# Substitutions in an antibody Fv against tubulin-specific chaperone A

Target, tubulin-specific chaperone A from Agaricomycetes: MSDVASLRKQLKIKTGSAKRLYKEHRLYQKEAEDLKRKLDQHIADNAEEWDIKNTRRMLEESGKMITDSATRLGAVVQEIRDLVVAAEQNPELAEDEELMKARETLEEVSV

Starting Fv: VH: QVQLVQSGAEVKKPGASVKVSCKASGYTFRKYSINWVRQAPRQGLEWMGMISLIKRKTRYAQKFKDRVTMTRDTSTSTVYMELSSLRSEDTAVYYCARALGYIIERDYFDYWGQGTLVTVSS VL: DIVMTQTPLSLSVTPGQPASISCRSSESLPVLFGYTRLYWYLHKPGQPPQLLIYLVSNRYSGVPDRFSGSGSGTDFTLKISRVEAEDVGVYYCMQKDEYIRTFGGGTKVEIK

Here is the predicted structure of the unmutated complex.
């Protein structure tokens, strides 16, 4: 497989992985937001201690998943950055669609 | 040589709109985002928003969200910032600045336009 | 929105003396891939702003080594080891979070 073909293939694979991990990360962030609202509502309603404690525990677990997904995403993002740097050194890839998609993904997760 | 050249000074009345252009040259236009920053007289720098040329996406500061629109014309390598419903407090120098948004170590404003003075007076 | 508060508002310095500018955020700045996106810009009259420091402590190309940045969490500092006449202007910190960017209020540096 040529260096160009190898870079294009890896860009495609790693970009796909990053998109999936980013979506997972965002889902955990949304879950935590929902749990925080639920916790605040329980406190406002003077819910039983068990309901408040359980919601806090679920929020803590969601926080761990946010951290874990961010770590896994960071590893993949670093790989994509290395591939993008390499691909940008190759004129044959200057307007390549997979390079463009990789740049879009990197920019999205850096926001 | 990287260059951002902005349109000339404008004088506007309250309630009008202004559209400032920022023409880029000397680099790959689509790789960089364009950010808009203003400075009112005797005030600090204020970030207004940005347009990503990779994703064709905009982000605006909450203060300007309902009044600002940022667009681009790839054929002329130009970005536009339009601010509507102008008030006297919108009198400011408006700057465009580029950033390489997909590389975190390069996601800074390295090159700026010369600035465009917009004066809003009754 | 994260509010960036700079102190002092104004600083008058004898040439050759050090200067220190503080930037404090309203909440701990996000860390992305080990980086805190905190920047320092210098705005001289009649010129566009210019980048000095990126990612807390890195000097931009061409910035003299008398400029240094440090900090973490909510507290960040720009130091100028020996202020020179060319350093006159207004210094701004800026942060970038997931959504927007916000500047500090600025610190004016003058020569006595």
């Amino acid at each position: 497989m040529s260096d160009v073909a190898s870079l294009r293939k890896q860009l495609k694979i790693k970009t796909g992985s990053a998109k999936r991990l980013y979506k997972e990360h965002r889902l955990y962030q949304k879950e935590a937001e929902d749990l925080k609202r639920k916790l605040d509502q329980h406190i406002a309603d003077n819910a039983e201690e068990w309901d408040i404690k359980n919601t806090r525990r679920m929020l803590e677990e969601s926080g761990k998943m946010i951290t874990d997904s961010a770590t896994r995403l960071g590893a993949v993002v670093q790989e994509i950055r290395d591939l993008v740097v390499a691909a940008e050194q190759n004129p044959e890839l200057a307007e390549d669609e997979e390079l463009m998609k990789a740049r879009e993904t990197l920019e999205e997760v850096s926001v | 040589q990287v260059q951002l050249v902005q349109s000339g000074a404008e004088v506007k009345k309250p309630g009008a709109s202004v559209k400032v252009s920022c023409k880029a040259s000397g680099y790959t236009f689509r790789k960089y985002s364009i950010n808009w920053v203003r400075q009112a007289p005797r005030q600090g720098l204020e970030w207004m928003g940005m347009i990503s040329l990779i994703k064709r996406k905009t982000r605006y500061a909450q203060k300007f969200k309902d009044r600002v629109t940022m667009t681009r014309d790839t054929s002329t390598s130009t970005v536009y910032m339009e601010l509507s419903s102008l008030r006297s407090e919108d009198t400011a120098v408006y700057y465009c600045a580029r950033a390489l948004g997909y590389i975190i170590e390069r996601d800074y404003f390295d090159y700026w336009g010369q600035g465009t003075l917009v004066t809003v007076s009754s | 929105d994260i509010v960036m508060t700079q102190t002092p508002l104004s600083l008058s310095v004898t040439p050759g003396q050090p200067a220190s500018i503080s930037c404090r955020s309203s909440e701990s700045l996000p860390v992305l891939f080990g980086y805190t996106r905190l920047y320092w810009y210098l705005h001289k009259p009649g010129q566009p702003p210019q980048l000095l420091i990126y990612l807390v402590s890195n000097r931009y190309s061409g910035v003299p080594d008398r400029f240094s940045g440090s900090g973490s969490g909510t507290d960040f500092t720009l130091k100028i080891s020996r202020v020179e006449a060319e350093d006159v202007g207004v210094y701004y910190c800026m942060q970038k979070d997931e959504y927007i960017r916000t500047f500090g209020g600025g610190t004016k540096v003058e020569i006595k």

The site was mostly helical and ran to the target's last residue, Val111. Binder residues are labelled VH or VL, unlabelled residues belong to the target, and numbering is sequential along each chain.

In the starting model, VH Tyr102 lay against Arg103, Leu106 and Glu107 and hydrogen-bonded to Glu88 and Arg103. Salt bridges joined VH Lys31 to Glu88, VH Glu105 to Arg81 and VL Glu98 to Arg26. VL Phe33 covered Gly74 and Val77, while VL Leu32 and VL Arg37 met Ser110.

All structures and binding effects here are computed estimates that experiments would have to confirm. Each variant was built on, and compared with, the best design so far, called the reference.

## VH G101T

VH G101T: probably a better binder, by prediction. The glycine in CDR-H3 had only grazed Glu107 and Ser110, whereas threonine rested against Glu107 and hydrogen-bonded to it. A small hydroxyl side chain apparently filled unused space beside the glutamate. This variant became the reference.

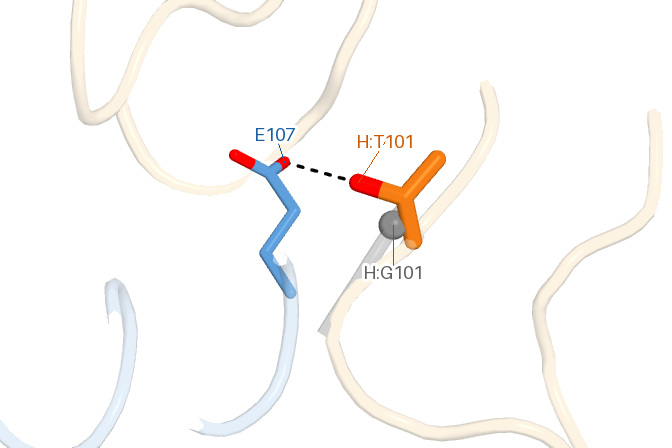
VH G101T beside Glu107, with the old side chain gray, the new one orange and the target blue. Only one of the repeated predictions is pictured each time, with dashes for its possible hydrogen bonds; some don't hold up in repeat predictions, and the text doesn't count them.

## VH S52I + VL L32T

As a result of VH S52I + VL L32T, much predicted affinity was lost. VH Ser52 had hydrogen-bonded to Glu107, and VL Leu32 had leaned on Ser110. The variant could not be placed reliably. Crowding near Glu107 and reduced cover of Ser110 were both possible causes. The reference stood.

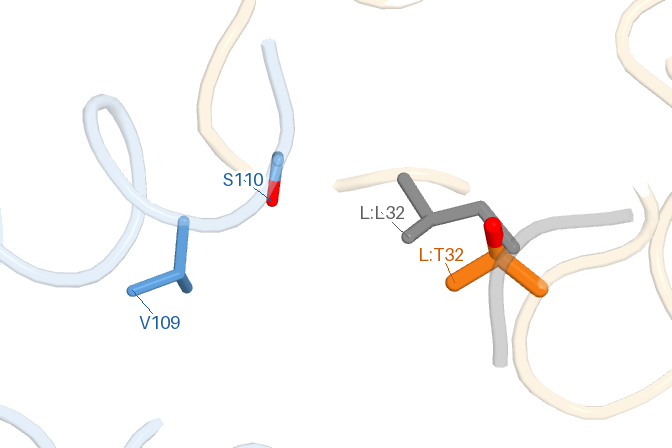
VL L32T near Val109 and Ser110, with the variant laid onto the earlier pose.

## VH I54T + VL V31E + VL D97N

With VH I54T + VL V31E + VL D97N, predicted binding went up. In CDR-H2, VH Ile54 had contacted Arg103 and Glu104. Threonine kept only Glu104, but neighbouring VH Leu53 settled against Arg103, Glu104 and Glu107. Neither new VL residue touched the target consistently. The smaller side chain may have let the loop seat better, though no substitution was isolated. All three were carried forward.

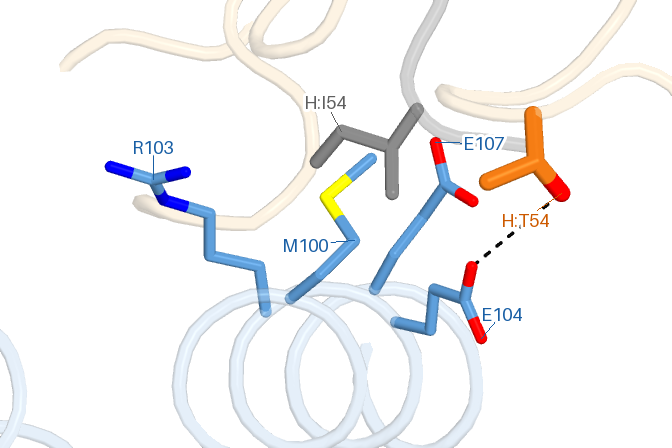
VH I54T with Met100, Arg103, Glu104 and Glu107.

## VH Y102D + VL R37K

VH Y102D + VL R37K was predicted to be highly detrimental relative to the reference. The tyrosine had linked Glu88 to the helix carrying Arg103, and VL Arg37 had hydrogen-bonded to the backbone of Ser110 and Val111. No dependable pose emerged. Aspartate lacks the ring, and lysine lacks arginine's spread of hydrogen-bond donors, so either could have contributed. Neither was kept.

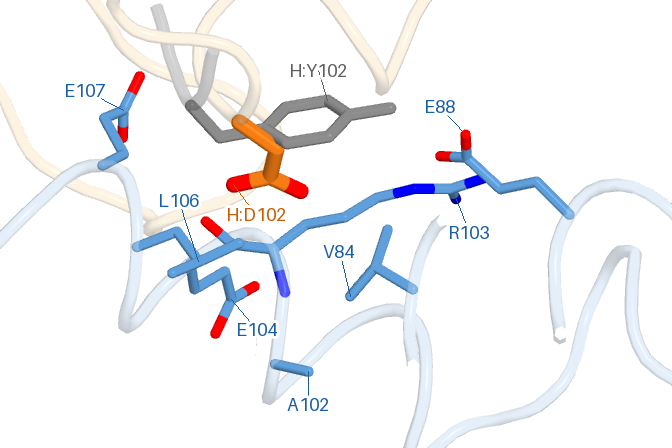
VH Y102D near Glu88, Arg103, Leu106 and Glu107, with the variant laid onto the earlier pose.

## VH K57R + VH Y102F

In the VH K57R + VH Y102F variant, the modelled hold on the target was far weaker. VH Lys57 had formed a salt bridge with Glu108, and VH Tyr102 had hydrogen-bonded to Glu88 and Arg103. Although both substitutions were conservative, the pose became uncertain. Loss of the tyrosine hydroxyl was a plausible cause, but the bulkier arginine could not be excluded. The reference was retained.

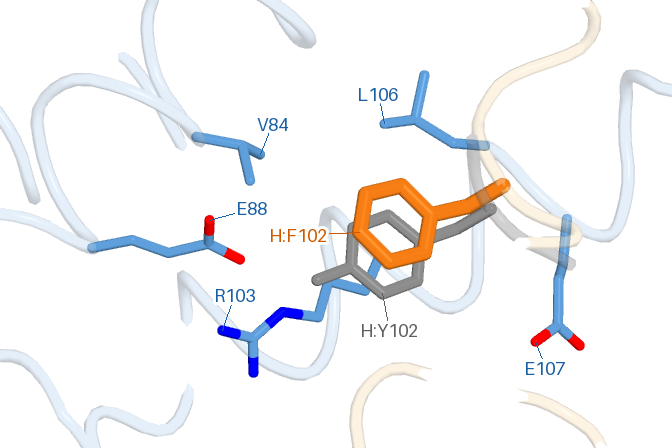
VH Y102F with Val84, Glu88, Arg103, Leu106 and Glu107.

## VH T54S + VH R59F

There was reason to expect that VH T54S + VH R59F made binding stronger. VH Thr54 had rested on Glu104, while serine only brushed Glu104 and Glu107. Neither residue at VH position 59 made a steady contact. VH Leu53 gained a backbone hydrogen bond to Glu107 and left Glu104, and VH Arg30 lost a salt bridge to Glu95. A shift of CDR-H2 may explain the gain. Both substitutions entered the reference.

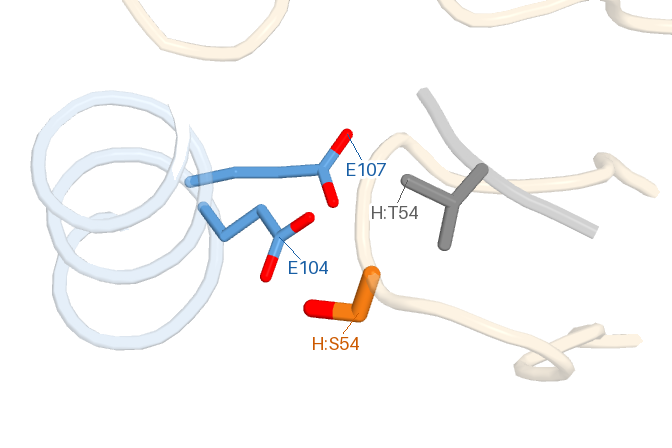
VH T54S near Glu104 and Glu107, with the old binder laid onto the new pose.

## VL N97D

VL N97D: probably a neutral change, by prediction. Neither asparagine nor the restored aspartate engaged the target from this CDR-L3 position, suggesting that VL D97N had contributed little earlier. The reference kept asparagine.

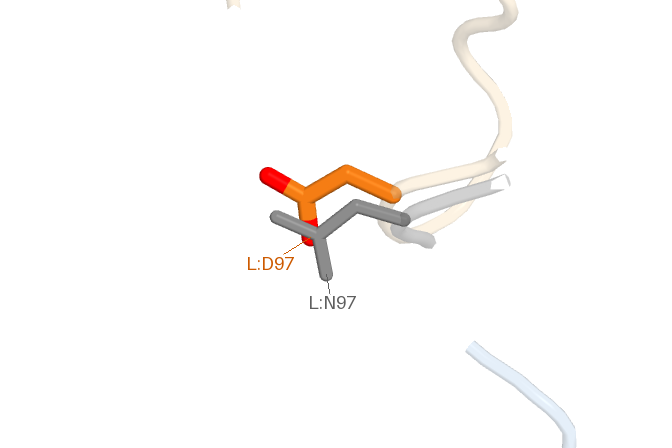
VL N97D, with no target residue close enough to draw.

## VH R30Y + VL L32E + VL R37Q

As a result of VH R30Y + VL L32E + VL R37Q, computed affinity fell. The Fv adopted a different pose. VH Arg30 had skimmed Met100, whereas tyrosine lay on Glu61, Lys64 and Met65. The two CDR-L1 positions exchanged their hold on Ser110 and Val111 for faint contacts around Arg20 and Lys23. Losing that anchor may have allowed the move, or the tyrosine may have favored another patch. The variant was dropped.

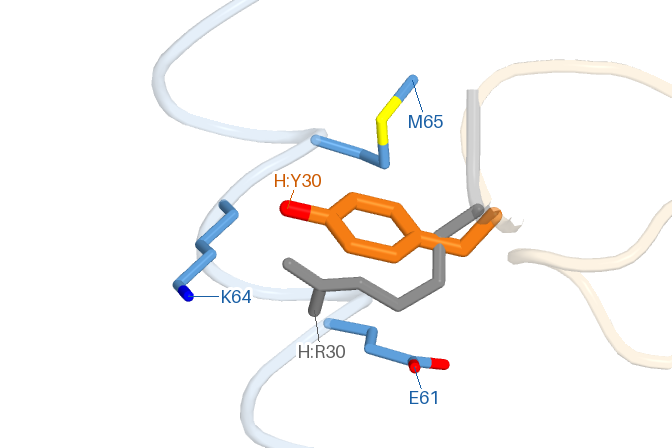
VH R30Y near Glu61, Lys64 and Met65, with the old binder laid onto the new pose.

## VL Y99G

With VL Y99G, modelled binding went up. The CDR-L3 tyrosine had pressed against Val111. Glycine instead made a backbone-to-backbone hydrogen bond with it, and VL Glu98 traded its packing there for another such bond. VH Phe59 now reached Val111, and VL Phe33 reached Val109. Removing the ring apparently let the target's tail lie closer along the loop. This became the reference.

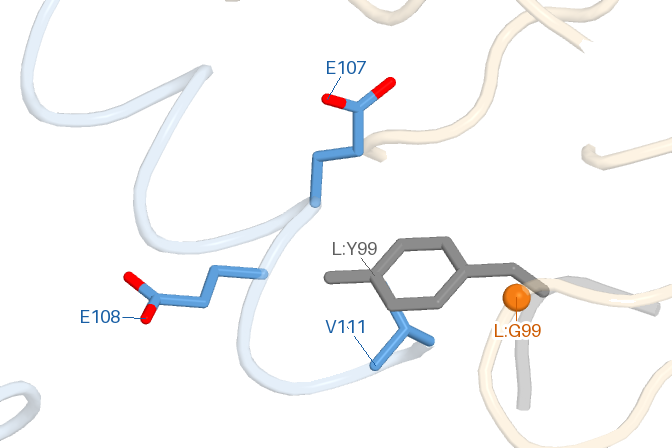
VL Y99G with Glu107, Glu108 and Val111.

## VH S52T

Relative to the reference, VH S52T was predicted to be neutral for binding. Serine had hydrogen-bonded to Glu107, while threonine simply sat against it. Either the bond mattered little or the packing compensated. Serine stayed.

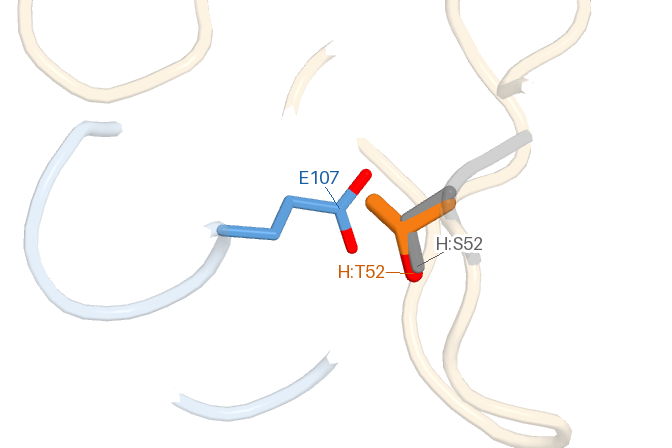
VH S52T beside Glu107.

## VH K57Y + VL R37H

In the VH K57Y + VL R37H variant, the predicted hold was weaker. Tyrosine touched Glu108 but could not replace the lysine's salt bridge, and histidine lost the arginine's bonds to the Ser110 and Val111 backbone. VH Ser52 also lost its bond to Glu107. New contacts with Glu95, Met100 and Glu104 seemingly did not make up for these losses. The reference was unchanged.

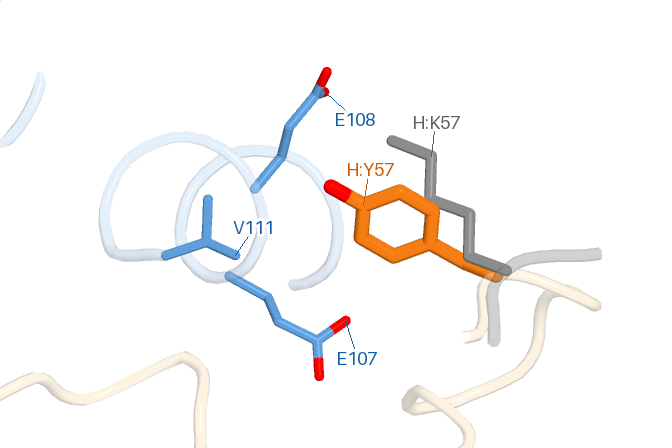
VH K57Y with Glu107, Glu108 and Val111.

## VH S54D + VL G99S

There was reason to expect that VH S54D + VL G99S made binding weaker. Where VH Ser54 had made only light contact, aspartate put a negative charge against Glu104. VL Ser99 kept the backbone bond to Val111, but VH Phe59, VH Thr101 and VL Phe33 each lost a contact with the tail. Repulsion, a displaced tail or both may have outweighed new bonds to Glu95 and Arg103. Neither substitution was kept.

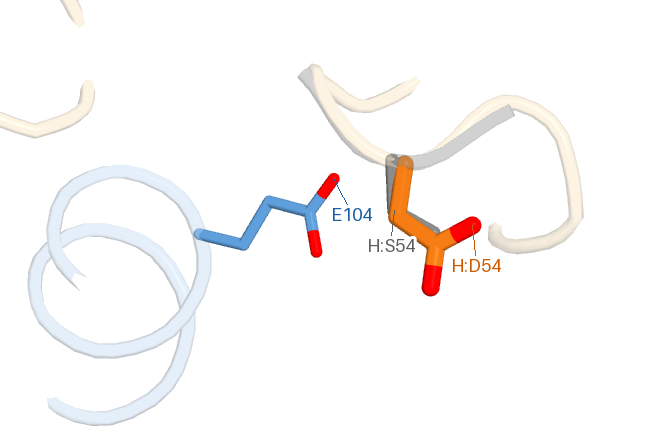
VH S54D beside Glu104.

## VH Y102E

VH Y102E: predicted to be a far worse binder. Glutamate still lay against Arg103, Leu106 and Glu107 and even formed a salt bridge with Arg103. However, the hydrogen bond to Glu88 disappeared, and VH Arg30 and VH Lys31 lost their packing against Met100 and Arg103, respectively. This single substitution suggested that a charge pair could not replace the ring and its hydroxyl. Tyrosine stayed.

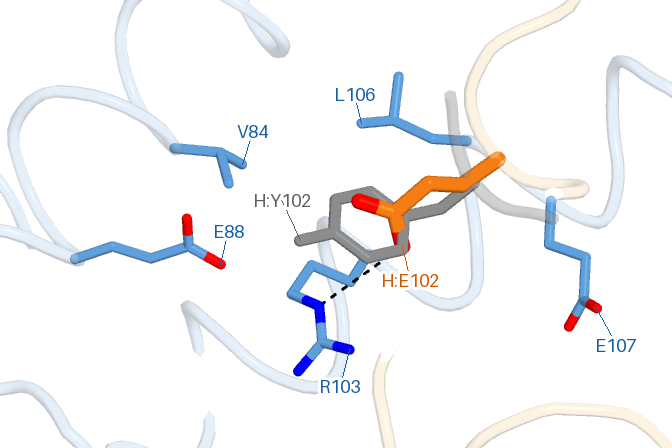
VH Y102E with Val84, Glu88, Arg103, Leu106 and Glu107.

## VH Y102D + VL E98L

As a result of VH Y102D + VL E98L, predicted affinity declined. Aspartate likewise paired with Arg103 and gave up Glu88. VL Leu98 kept the backbone bond to Val111 but lost the salt bridge to Arg26, and VL Gly99 lost its own bond to Val111. New CDR-H1 bonds to Ala94, Glu95 and Arg103 may have softened the decline. The reference stood.

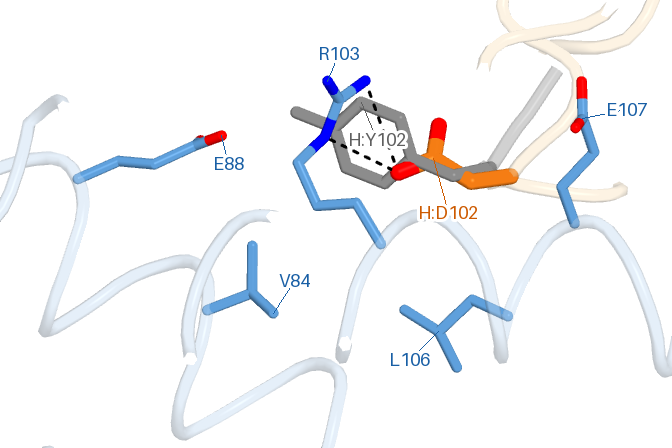
VH Y102D with Val84, Glu88, Arg103, Leu106 and Glu107.

## VH T101S

With VH T101S, computed binding stayed about the same. Serine preserved the hydrogen bond and packing at Glu107, though not the backbone bond to Ser110. The shared hydroxyl thus seemed more important than the methyl group. The reference kept threonine.

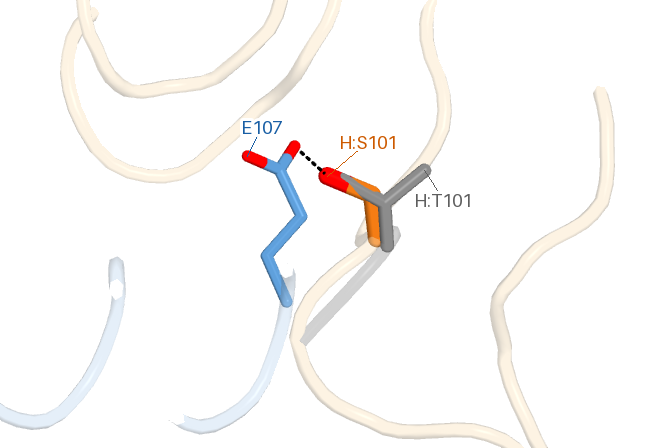
VH T101S beside Glu107.

## VH S33Y + VH L53Y + VL G99D

VH S33Y + VH L53Y + VL G99D was predicted to be strongly detrimental to binding. VH Ser33 had just reached Glu107, VH Leu53 had covered Arg103 and Glu107, and VL Gly99 had bonded to Val111. The variant had no trustworthy pose. All three substitutions added bulk, making crowding plausible, but none could be singled out. The variant was set aside.

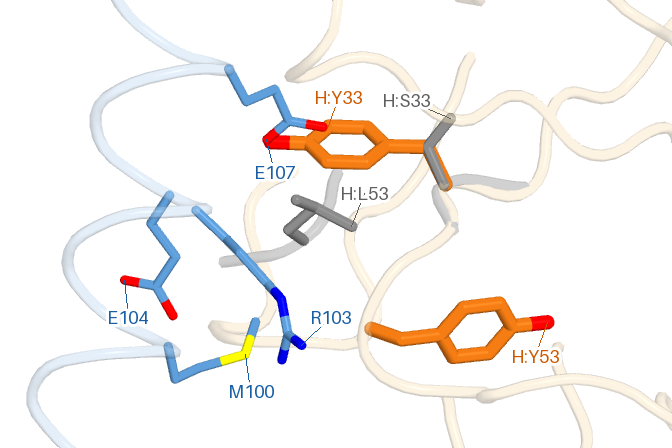
VH L53Y + VH S33Y near Met100, Arg103, Glu104 and Glu107, with the variant laid onto the earlier pose.

## The final design and what the target favors

The best design was the reference established by VL Y99G, predicted to bind far better than the start. It carried VH I54S + R59F + G101T and VL V31E + D97N + Y99G.

Final Fv: VH: QVQLVQSGAEVKKPGASVKVSCKASGYTFRKYSINWVRQAPRQGLEWMGMISLSKRKTFYAQKFKDRVTMTRDTSTSTVYMELSSLRSEDTAVYYCARALTYIIERDYFDYWGQGTLVTVSS VL: DIVMTQTPLSLSVTPGQPASISCRSSESLPELFGYTRLYWYLHKPGQPPQLLIYLVSNRYSGVPDRFSGSGSGTDFTLKISRVEAEDVGVYYCMQKNEGIRTFGGGTKVEIK

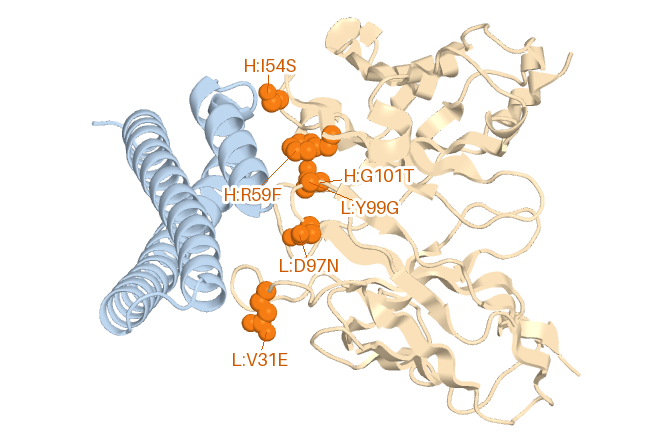
The final complex, with the target pale blue, the binder pale orange and side chains differing from the start as orange spheres.

Along the target's last helix, the predictions favored tyrosine at VH 102, covering Arg103, Leu106 and Glu107 while bonding to Glu88. Serine or threonine suited VH 52 and VH 101 beside Glu107. A small, uncharged residue at VH 54 went with close contact by VH Leu53, although that position was never changed alone.

At the tail, the predictions favored glycine at VL 99, which allowed backbone pairing with Val111. The best design also held the tail with VL Arg37, VL Leu32, VL Phe33 and VH Phe59. Salt bridges surrounded this core: VH Lys31 to Glu88, VH Lys57 to Glu108, VH Glu105 to Arg81 and VL Glu98 to Arg26.

The clearest thing to avoid was an acidic replacement for VH Tyr102. With less certainty, because the substitutions came in groups, the predictions also disfavored negative charge beside Glu104, added bulk around Glu107, and replacing VL Arg37, VL Leu32 or VH Lys57.